Researcher: The target is an ASCH domain-containing protein, or possibly one domain of it. Its sequence is MKTLSIRQPWAWLIIHGGKDIENRTWLTKFRGRLLVHASKGMTKQEYAFAAEFAQSIGVTVPPAAELLRGGVIGEVEVVDSVEQHCSPWYMAGCKAIVLRDPRPLPFFSINGRLGLFDCPYPMTPNKETPTQ

The starting design is a 91-residue minibinder: QSYEEEFVRKVLNFFSKIFDIKPNESLSQKLEKAFEESEGDGEKFSKRVVSIFRKEAPLRKFTSPDENEDAFREAIQYVQFRYRKLLRALR

Folding the sequences together gives this model.
């Protein structure tokens, strides 16, 4: 299943905080469900900025210690990929991947990769028993 | 002005922390010049700041190209956010 690595707390904001675009330097033709992978790295400075930015939009980020990192945290629908967007989450000069219908998923630990990549996410995480 | 000096200082400190570079007078002067030459254009300033720090930040700090590009993308977002606040404060 297609997956994108996103740094925390921005990954949390996509799944729980109403962040409806992802800023990238590239466009994609991919459409459909996308796994959101929370990147492993996050400095205190990055957390503090993202929390302040989210607060300016009226969204409170949980404490840094509560943010899961280094794995899949949810899924979202990719509905478009555009040169610019009117979302308050949009960064001028970037392209935007347009996201809808975020859903949290049980955490699945995996290393992130560049761009869109395939993740063998277990659709039944409590059993961890994919059919052969 | 003191708002502009505070803005440049915040940008310098954020980028230096992200890229593990010690702030210095040379970087401060480069950022001040970039701010002046950008003539109130936040996107232009952001691109110039990135250019400065790409030359100063060792690629060896990040073991993956996507980690490096993610860090710069976040740093640009920080600059644009702070720049909008600066413009409001100067009105």
């Amino acid at each position: 299943m297609k997956t994108l690595s996103i740094r925390q707390p921005w990954a949390w904001l996509i799944i729980h905080g109403g962040k409806d675009i992802e800023n990238r330097t590239w466009l994609t033709k991919f459409r459909g469900r996308l796994l959101v992978h929370a990147s492993k790295g996050m400095t205190k400075q990055e957390y503090a900025f993202a929390a302040e930015f989210a607060q300016s939009i009226g969204v409170t980020v949980p404490p840094a210690a509560e943010l899961l990192r280094g794995g899949v945290i949810g899924e979202v629908e990719v509905v478009d990929s555009v040169e610019q967007h009117c979302s308050p989450w949009y960064m001028a000069g970037c392209k935007a991947i347009v996201l809808r219908d975020p859903r949290p998923l049980p955490f699945f630990s995996i290393n992130g990769r560049l761009g869109l990549f395939d993740c063998p996410y277990p659709m039944t995480p409590n059993k961890e028993t994919p059919t052969q | 002005q003191s708002y502009e000096e505070e803005f440049v200082r915040k940008v310098l400190n954020f980028f230096s922390k992200i890229f593990d570079i010690k702030p210095n007078e040379s970087l401060s002067q480069k950022l001040e010049k970039a701010f002046e030459e950008s003539e109130g254009d936040g996107e232009k300033f952001s691109k110039r700041v990135v250019s400065i720090f790409r030359k100063e930040a060792p690629l060896r700090k990040f073991t993956s190209p996507d980690e490096n590009e993610d860090a710069f993308r976040e740093a640009i977002q920080y600059v644009q956010f702070r720049y909008r606040k600066l413009l409001r404060a100067l009105r």

What does the site look like?

Modeller: The target offers aromatic side chains at W10, F49 and F53, acids at E46 and E52, arginines at R7 and R24, and a loop from M91 to C94. The binder meets them mainly with its first and fourth helices. All structures and binding effects here are computed, not measured.

Researcher: The binder's F81, in helix 4, lies against the target's F49, E52, F53 and S56. Is binding preserved in the F81Q variant?

Modeller: No, it's predicted to be greatly reduced, and no reliable pose emerges. Glutamine is polar and flexible, so it probably cannot stand in for a ring covering the target's phenylalanines. The starting design remains our template, the best design so far, on which each round builds.

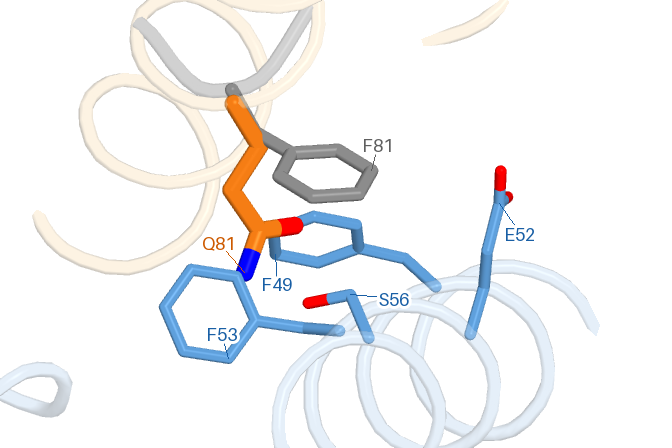
F81Q laid onto the earlier pose near target F49, E52, F53 and S56, with the old side chain gray, the new one orange and target residues blue. Dashes in these pictures mark polar contacts in a single prediction; a bond that most other predictions lack is treated as absent in the text.

Researcher: Binder Y78, a turn away, rests on target F49. Is Y78Q a stronger or weaker binder than the template?

Modeller: Much weaker, by prediction, with no dependable placement on the target. This suggests that F49 needs aromatic cover here too. Y78 stays.

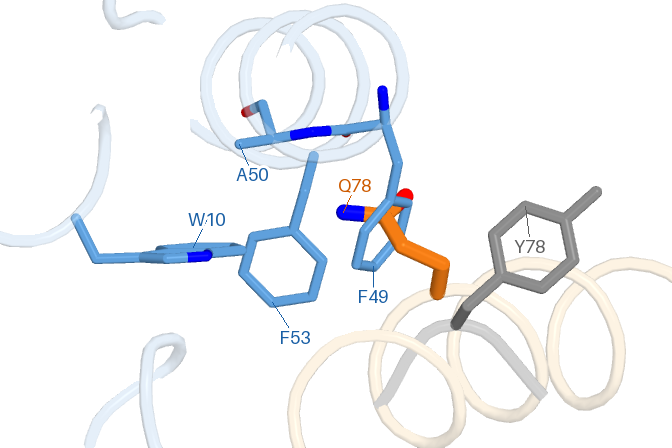
Y78Q laid onto the earlier pose beside target W10, F49, A50 and F53.

Researcher: In helix 1, binder I18 touches target E46. What happens to binding if we go with I18S?

Modeller: Predicted binding gets far weaker, and the pose is uncertain. Although E46 ends in a charge, its carbon stem offers a packing surface, and serine is probably too small and polar to cover it. We drop this replacement.

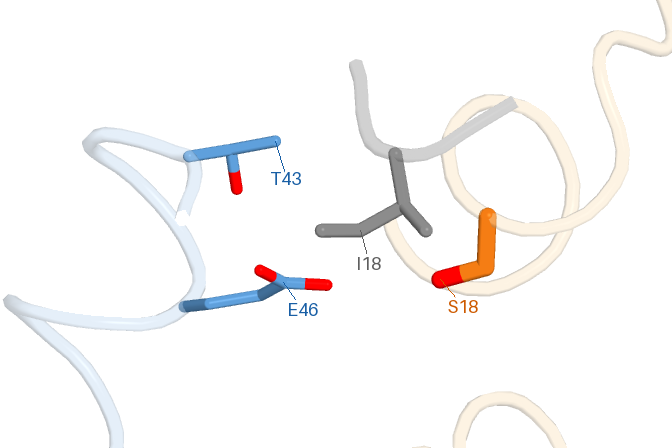
I18S with target T43 and E46.

Researcher: Take that same isoleucine against E46. Any binding penalty from I18L?

Modeller: None; it's a predicted bonus. L18 still meets E46, and binder F14 now does too, although binder D70, E74 and Q80 loosen their contacts with target R7, F49 and A92, respectively. Leucine keeps the nonpolar bulk but branches farther from the backbone, which may suit both the helix and the packing. I18L enters the template.

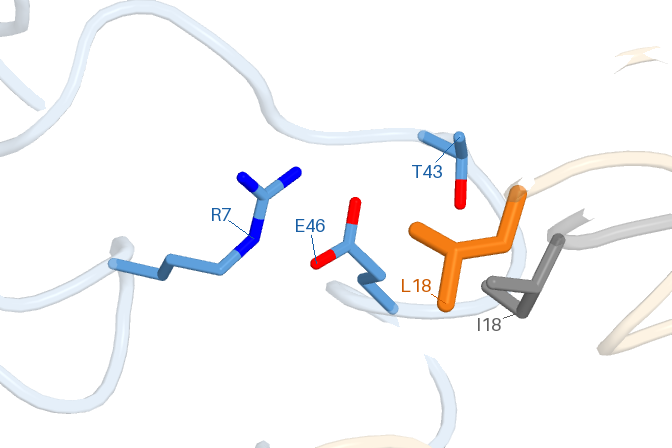
I18L with target R7, T43 and E46.

Researcher: Binder Q80 grazes target M91 and A92, while F81 covers F49, E52 and F53. After Q80D+F81P, how well does this binder bind?

Modeller: Probably far less well than before; no convincing complex is predicted. Proline removes the ring and tends to disrupt a helix, making it the likelier cause, but the aspartate's share can't be separated. Neither is kept.

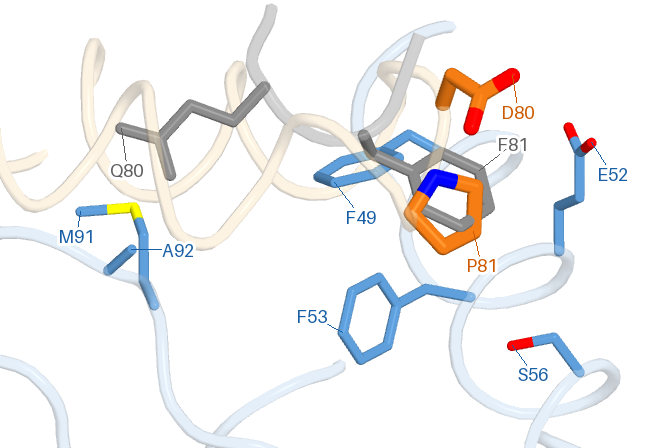
Q80D+F81P laid onto the earlier pose near target F49, E52, F53, S56, M91 and A92.

Researcher: Binder R73, in helix 4, hydrogen-bonds to the backbone of target N23 and leans on N23, R24 and M91, with its charge close to that of R24. Is binding preserved in R73Q?

Modeller: No, it's sharply reduced in the prediction, which finds no settled pose. Removing the like charge apparently isn't enough. In this template, glutamine may give up arginine's contacts with nothing to compensate. The template is unchanged.

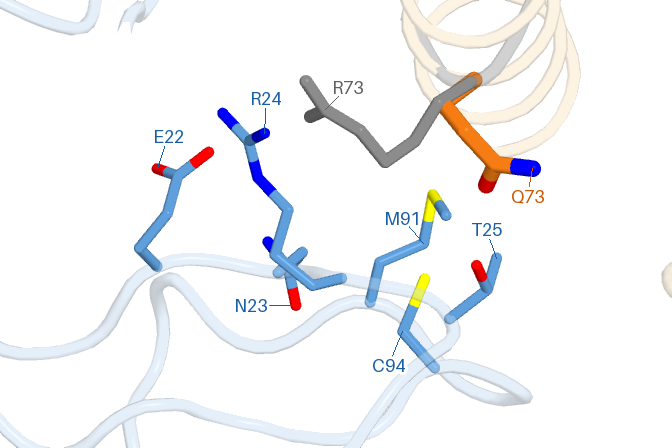
R73Q laid onto the earlier pose near target E22, N23, R24, T25, M91 and C94.

Researcher: Binder K17, in helix 1, sits against target Q45. Is K17D stronger or weaker than the template?

Modeller: Neither; predicted binding is about on par. D17 keeps the Q45 contact and also reaches target T43, accepting a hydrogen bond. A bond at an exposed edge competes with water, which may explain why it brings no clear gain. The template keeps lysine.

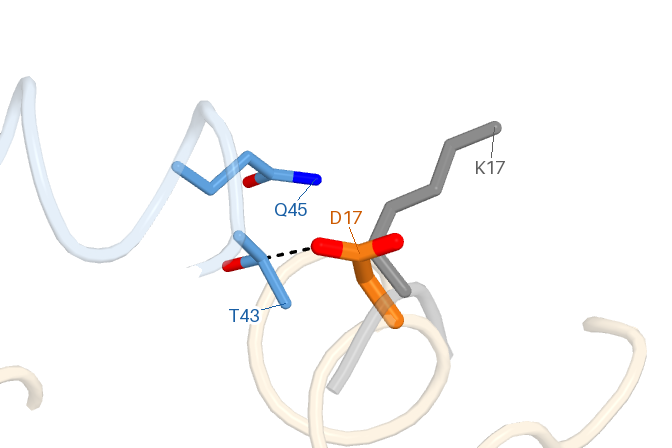
K17D with target T43 and Q45.

Researcher: Binder L18 contacts target E46, and K85 in helix 4 forms a salt bridge with target E52. What happens to binding with L18A+K85M?

Modeller: It's expected to get much weaker, with no trustworthy pose. Alanine shrinks position 18, as serine did, and uncharged methionine cannot form the salt bridge. Either loss could be responsible, and both replacements are discarded.

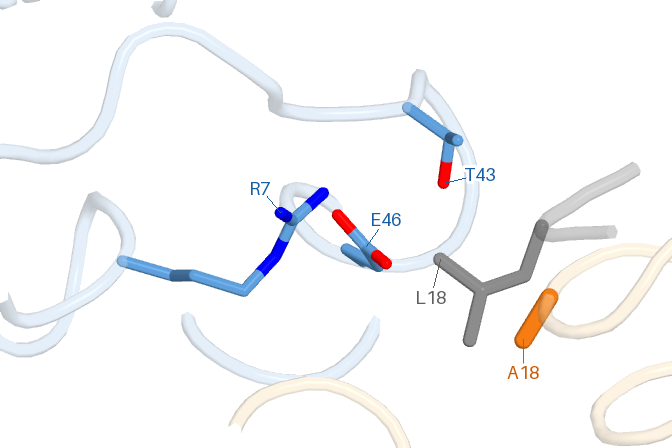
L18A, from L18A+K85M, with target R7, T43 and E46.

Researcher: Binder R73 still meets target N23, R24 and M91, and Y78 still rests on F49. Any penalty from R73W+Y78S?

Modeller: Yes, a heavy predicted penalty, and the binder has no clear placement. Losing the ring at 78 could be enough, given Y78Q, so this says little about tryptophan at 73. We keep the template.

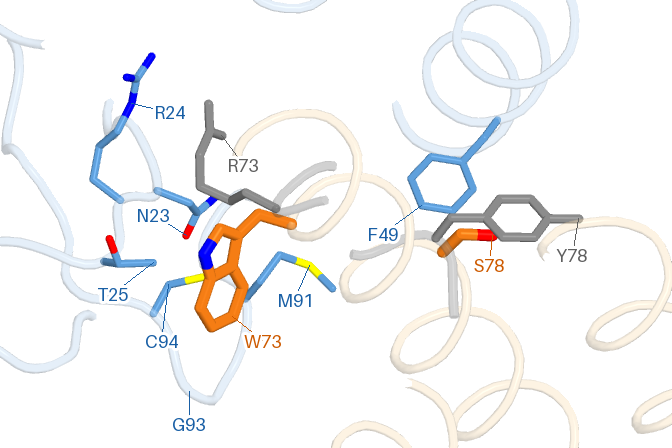
R73W+Y78S with target N23, R24, T25, F49, M91, G93 and C94.

Researcher: Binder A71, in helix 4, has no consistent contact with the target. After A71L, how well does it bind?

Modeller: Probably far better than before, according to the prediction. L71 reaches target R7, binder E67 gains a salt bridge to R7, and D70 settles against it too. F81 regains S56, while the F14 contact with E46 and a salt bridge from D70 to R24 go. Leucine likely fills a gap along the arginine's carbon chain, helping to position its charged tip for the acid. A71L is carried forward.

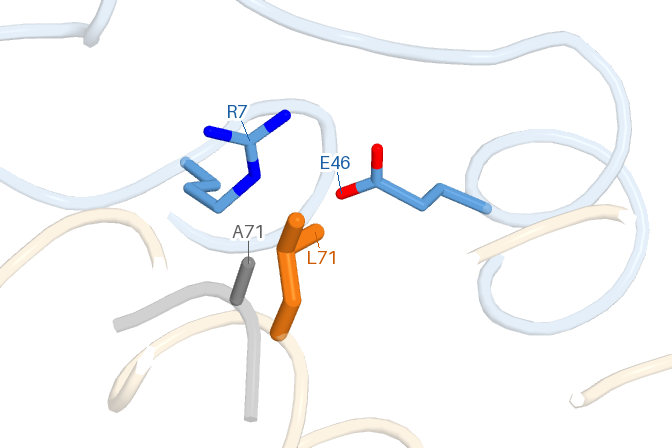
A71L with target R7 and E46.

Researcher: Binder F14 lies on target Q45 and F49, and E43, in helix 3, has no lasting contact. E74, in helix 4, hydrogen-bonds to target W10 and touches F49 and the like-charged E46. Is binding preserved in F14Y+E43D+E74A?

Modeller: No, predicted binding drops steeply and the pose becomes unreliable. Alanine cannot accept the hydrogen bond from W10, and tyrosine's hydroxyl may crowd the packing at 14. With the replacements made together, none can be singled out, and none is retained.

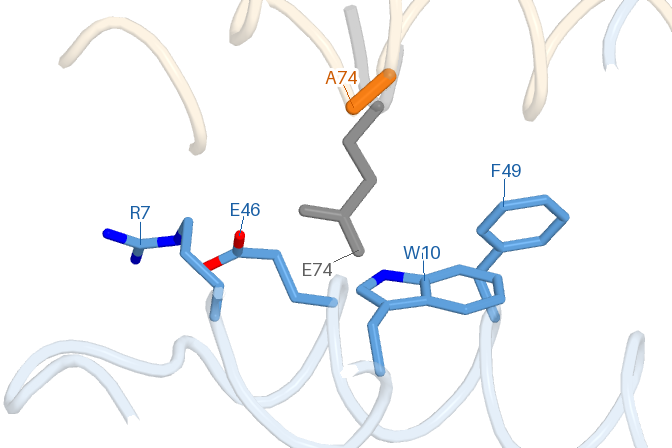
E74A, from F14Y+E43D+E74A, with target R7, W10, E46 and F49.

Researcher: Binder F15, in helix 1, makes no regular target contact. R73 bonds to the N23 backbone and touches N23, R24, M91 and C94. Q77, in helix 4, sits among target W10, F49, F53 and M91. Is F15H+R73A+Q77M stronger or weaker than the template?

Modeller: Stronger, as modelled, and the pose shifts. M77 nestles against W10, N23, F49 and M91, A73 touches R24, and H15 stays off the interface. Binder D70 recovers its salt bridge with R24, F14 regains E46, and E43 meets G93, while I76 leaves M91 and F81 leaves S56.

Methionine plausibly suits this largely nonpolar patch, and alanine removes a positive charge beside R24. Since R73Q alone fared badly, giving up arginine may depend on a small substitute or on the accompanying changes. The credit belongs to the set, which joins the template.

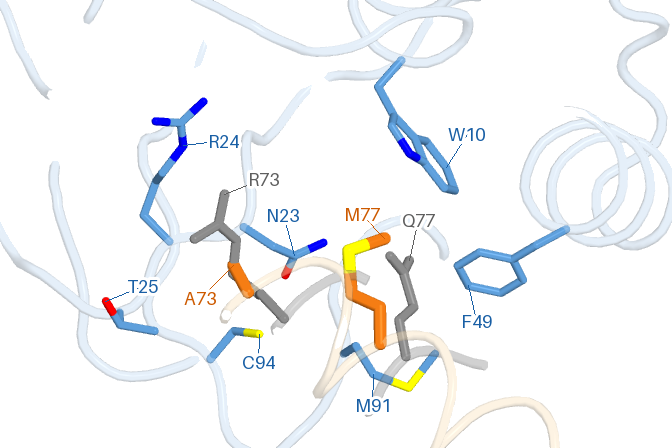
R73A and Q77M, from F15H+R73A+Q77M, with target W10, N23, R24, T25, F49, M91 and C94.

Researcher: Binder F14 now covers target Q45, E46 and F49. D66, in a loop, just brushes L114, and I76, in helix 4, rests on G93 and C94. What happens to binding with F14T+D66Y+I76N?

Modeller: It gets far weaker in the prediction, with no credible pose. Threonine and asparagine both trade nonpolar packing for polar groups, a likely cost, while the tyrosine's effect is unknown. The template stands.

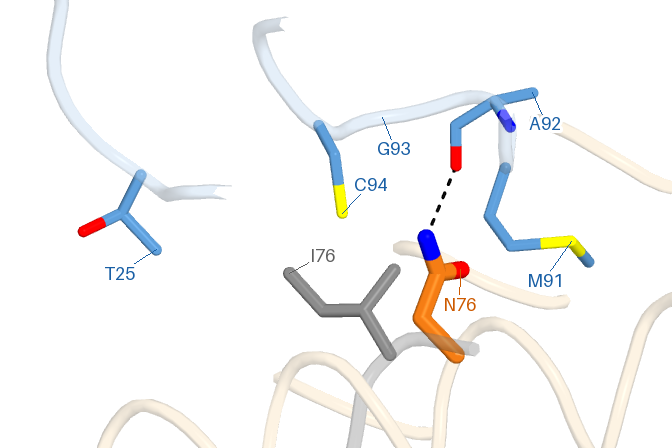
I76N, from F14T+D66Y+I76N, with target T25, M91, A92, G93 and C94.

Researcher: Binder K17 still touches target Q45, and D41, in a loop, has no persistent target contact. Any penalty from K17D+D41S?

Modeller: None; the prediction shows a bonus. D17 again hydrogen-bonds to T43 and contacts T43 and Q45. S41 stays clear of the target, and binder E69 loses a hydrogen bond to T25. K17D alone was neutral in an earlier template, so the gain could reflect D41S, the pairing or the changed background; the contacts don't settle it. Both are kept.

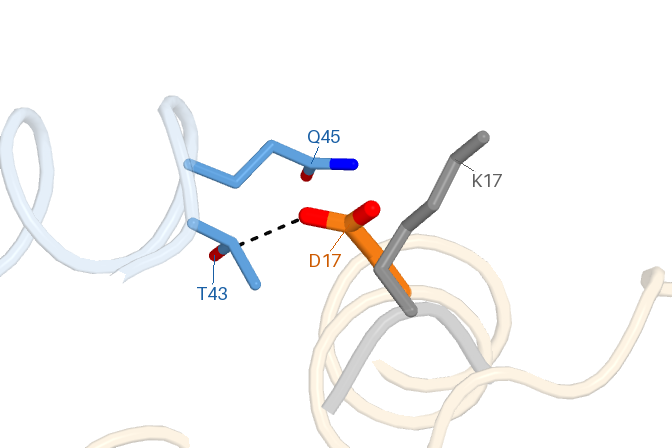
K17D, from K17D+D41S, with target T43 and Q45.

Researcher: Binder R84, in helix 4, lies against target M91. After R84M, how well does it bind?

Modeller: Probably about as well as before, on the computed result. M84 keeps the M91 contact, while binder A73 slips off N23. That contact seems to need a long carbon chain more than a charge. R84 stays.

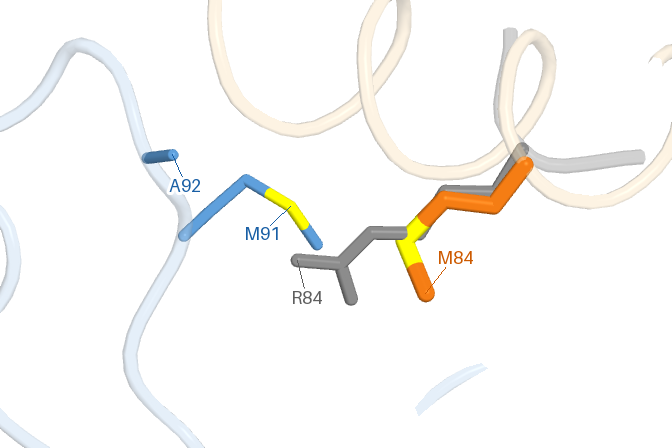
R84M with target M91 and A92.

Researcher: Binder N13, in helix 1, skims target Q45, and S46, in helix 3, has no stable target contact. Is binding preserved in N13S+S46I?

Modeller: No, it's predicted to be much reduced. S13 hydrogen-bonds to Q45, and I46 stays off the target. Binder S64 and E67 pick up L114 and E69 meets T25, but E43 leaves G93 and A73 leaves N23 and R24. These exchanges don't clearly explain so large a drop. Neither replacement is adopted.

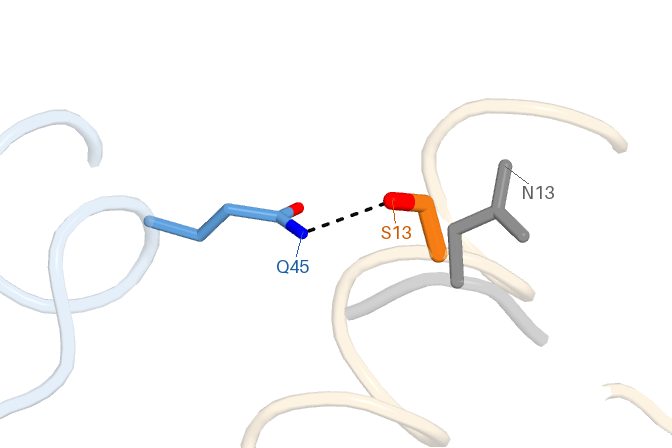
N13S, from N13S+S46I, with target Q45.

Researcher: Which design is best overall?

Modeller: The one carrying F15H+K17D+I18L+D41S+A71L+R73A+Q77M. It is predicted to bind far better than the start, with a confidently modelled interface. Its sequence is QSYEEEFVRKVLNFHSDLFDIKPNESLSQKLEKAFEESEGSGEKFSKRVVSIFRKEAPLRKFTSPDENEDLFAEAIMYVQFRYRKLLRALR

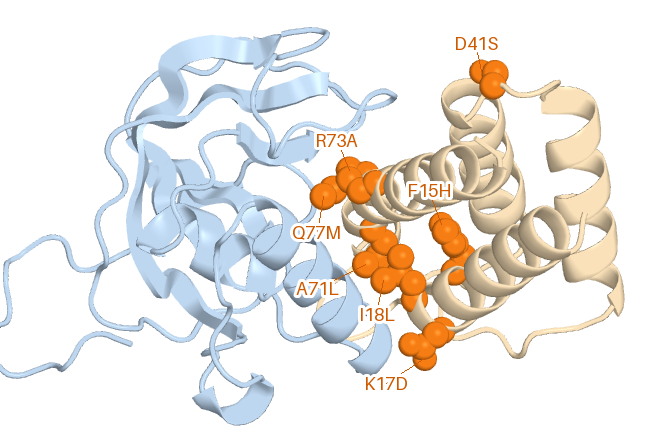
The final complex, with the target pale blue, the binder pale orange and side chains that differ from the start as orange spheres.

Researcher: So what does this target want from a binder?

Modeller: The predictions favor a nonpolar core around target F49, with aromatic rings at binder 78 and 81, and leucines at 18 against E46 and at 71 against R7. F14 and M77 complete that core and I76 covers the G93 loop, though those positions were only varied in combinations.

Around the core, the favored design pairs binder E67 and E74 with target R7, D70 with R24, and R82 and K85 with E52. E74 also hydrogen-bonds to W10, and D17 to T43. These pairings are modelled, but their individual worth is unproven.

The predictions argue against glutamine at 78 or 81, small side chains at 18, and probably proline within helix 4. Position 73 appears to depend on context: glutamine alone fares badly, while alanine is favored alongside H15 and M77. An added hydrogen bond at the rim is no guarantee of better predicted binding.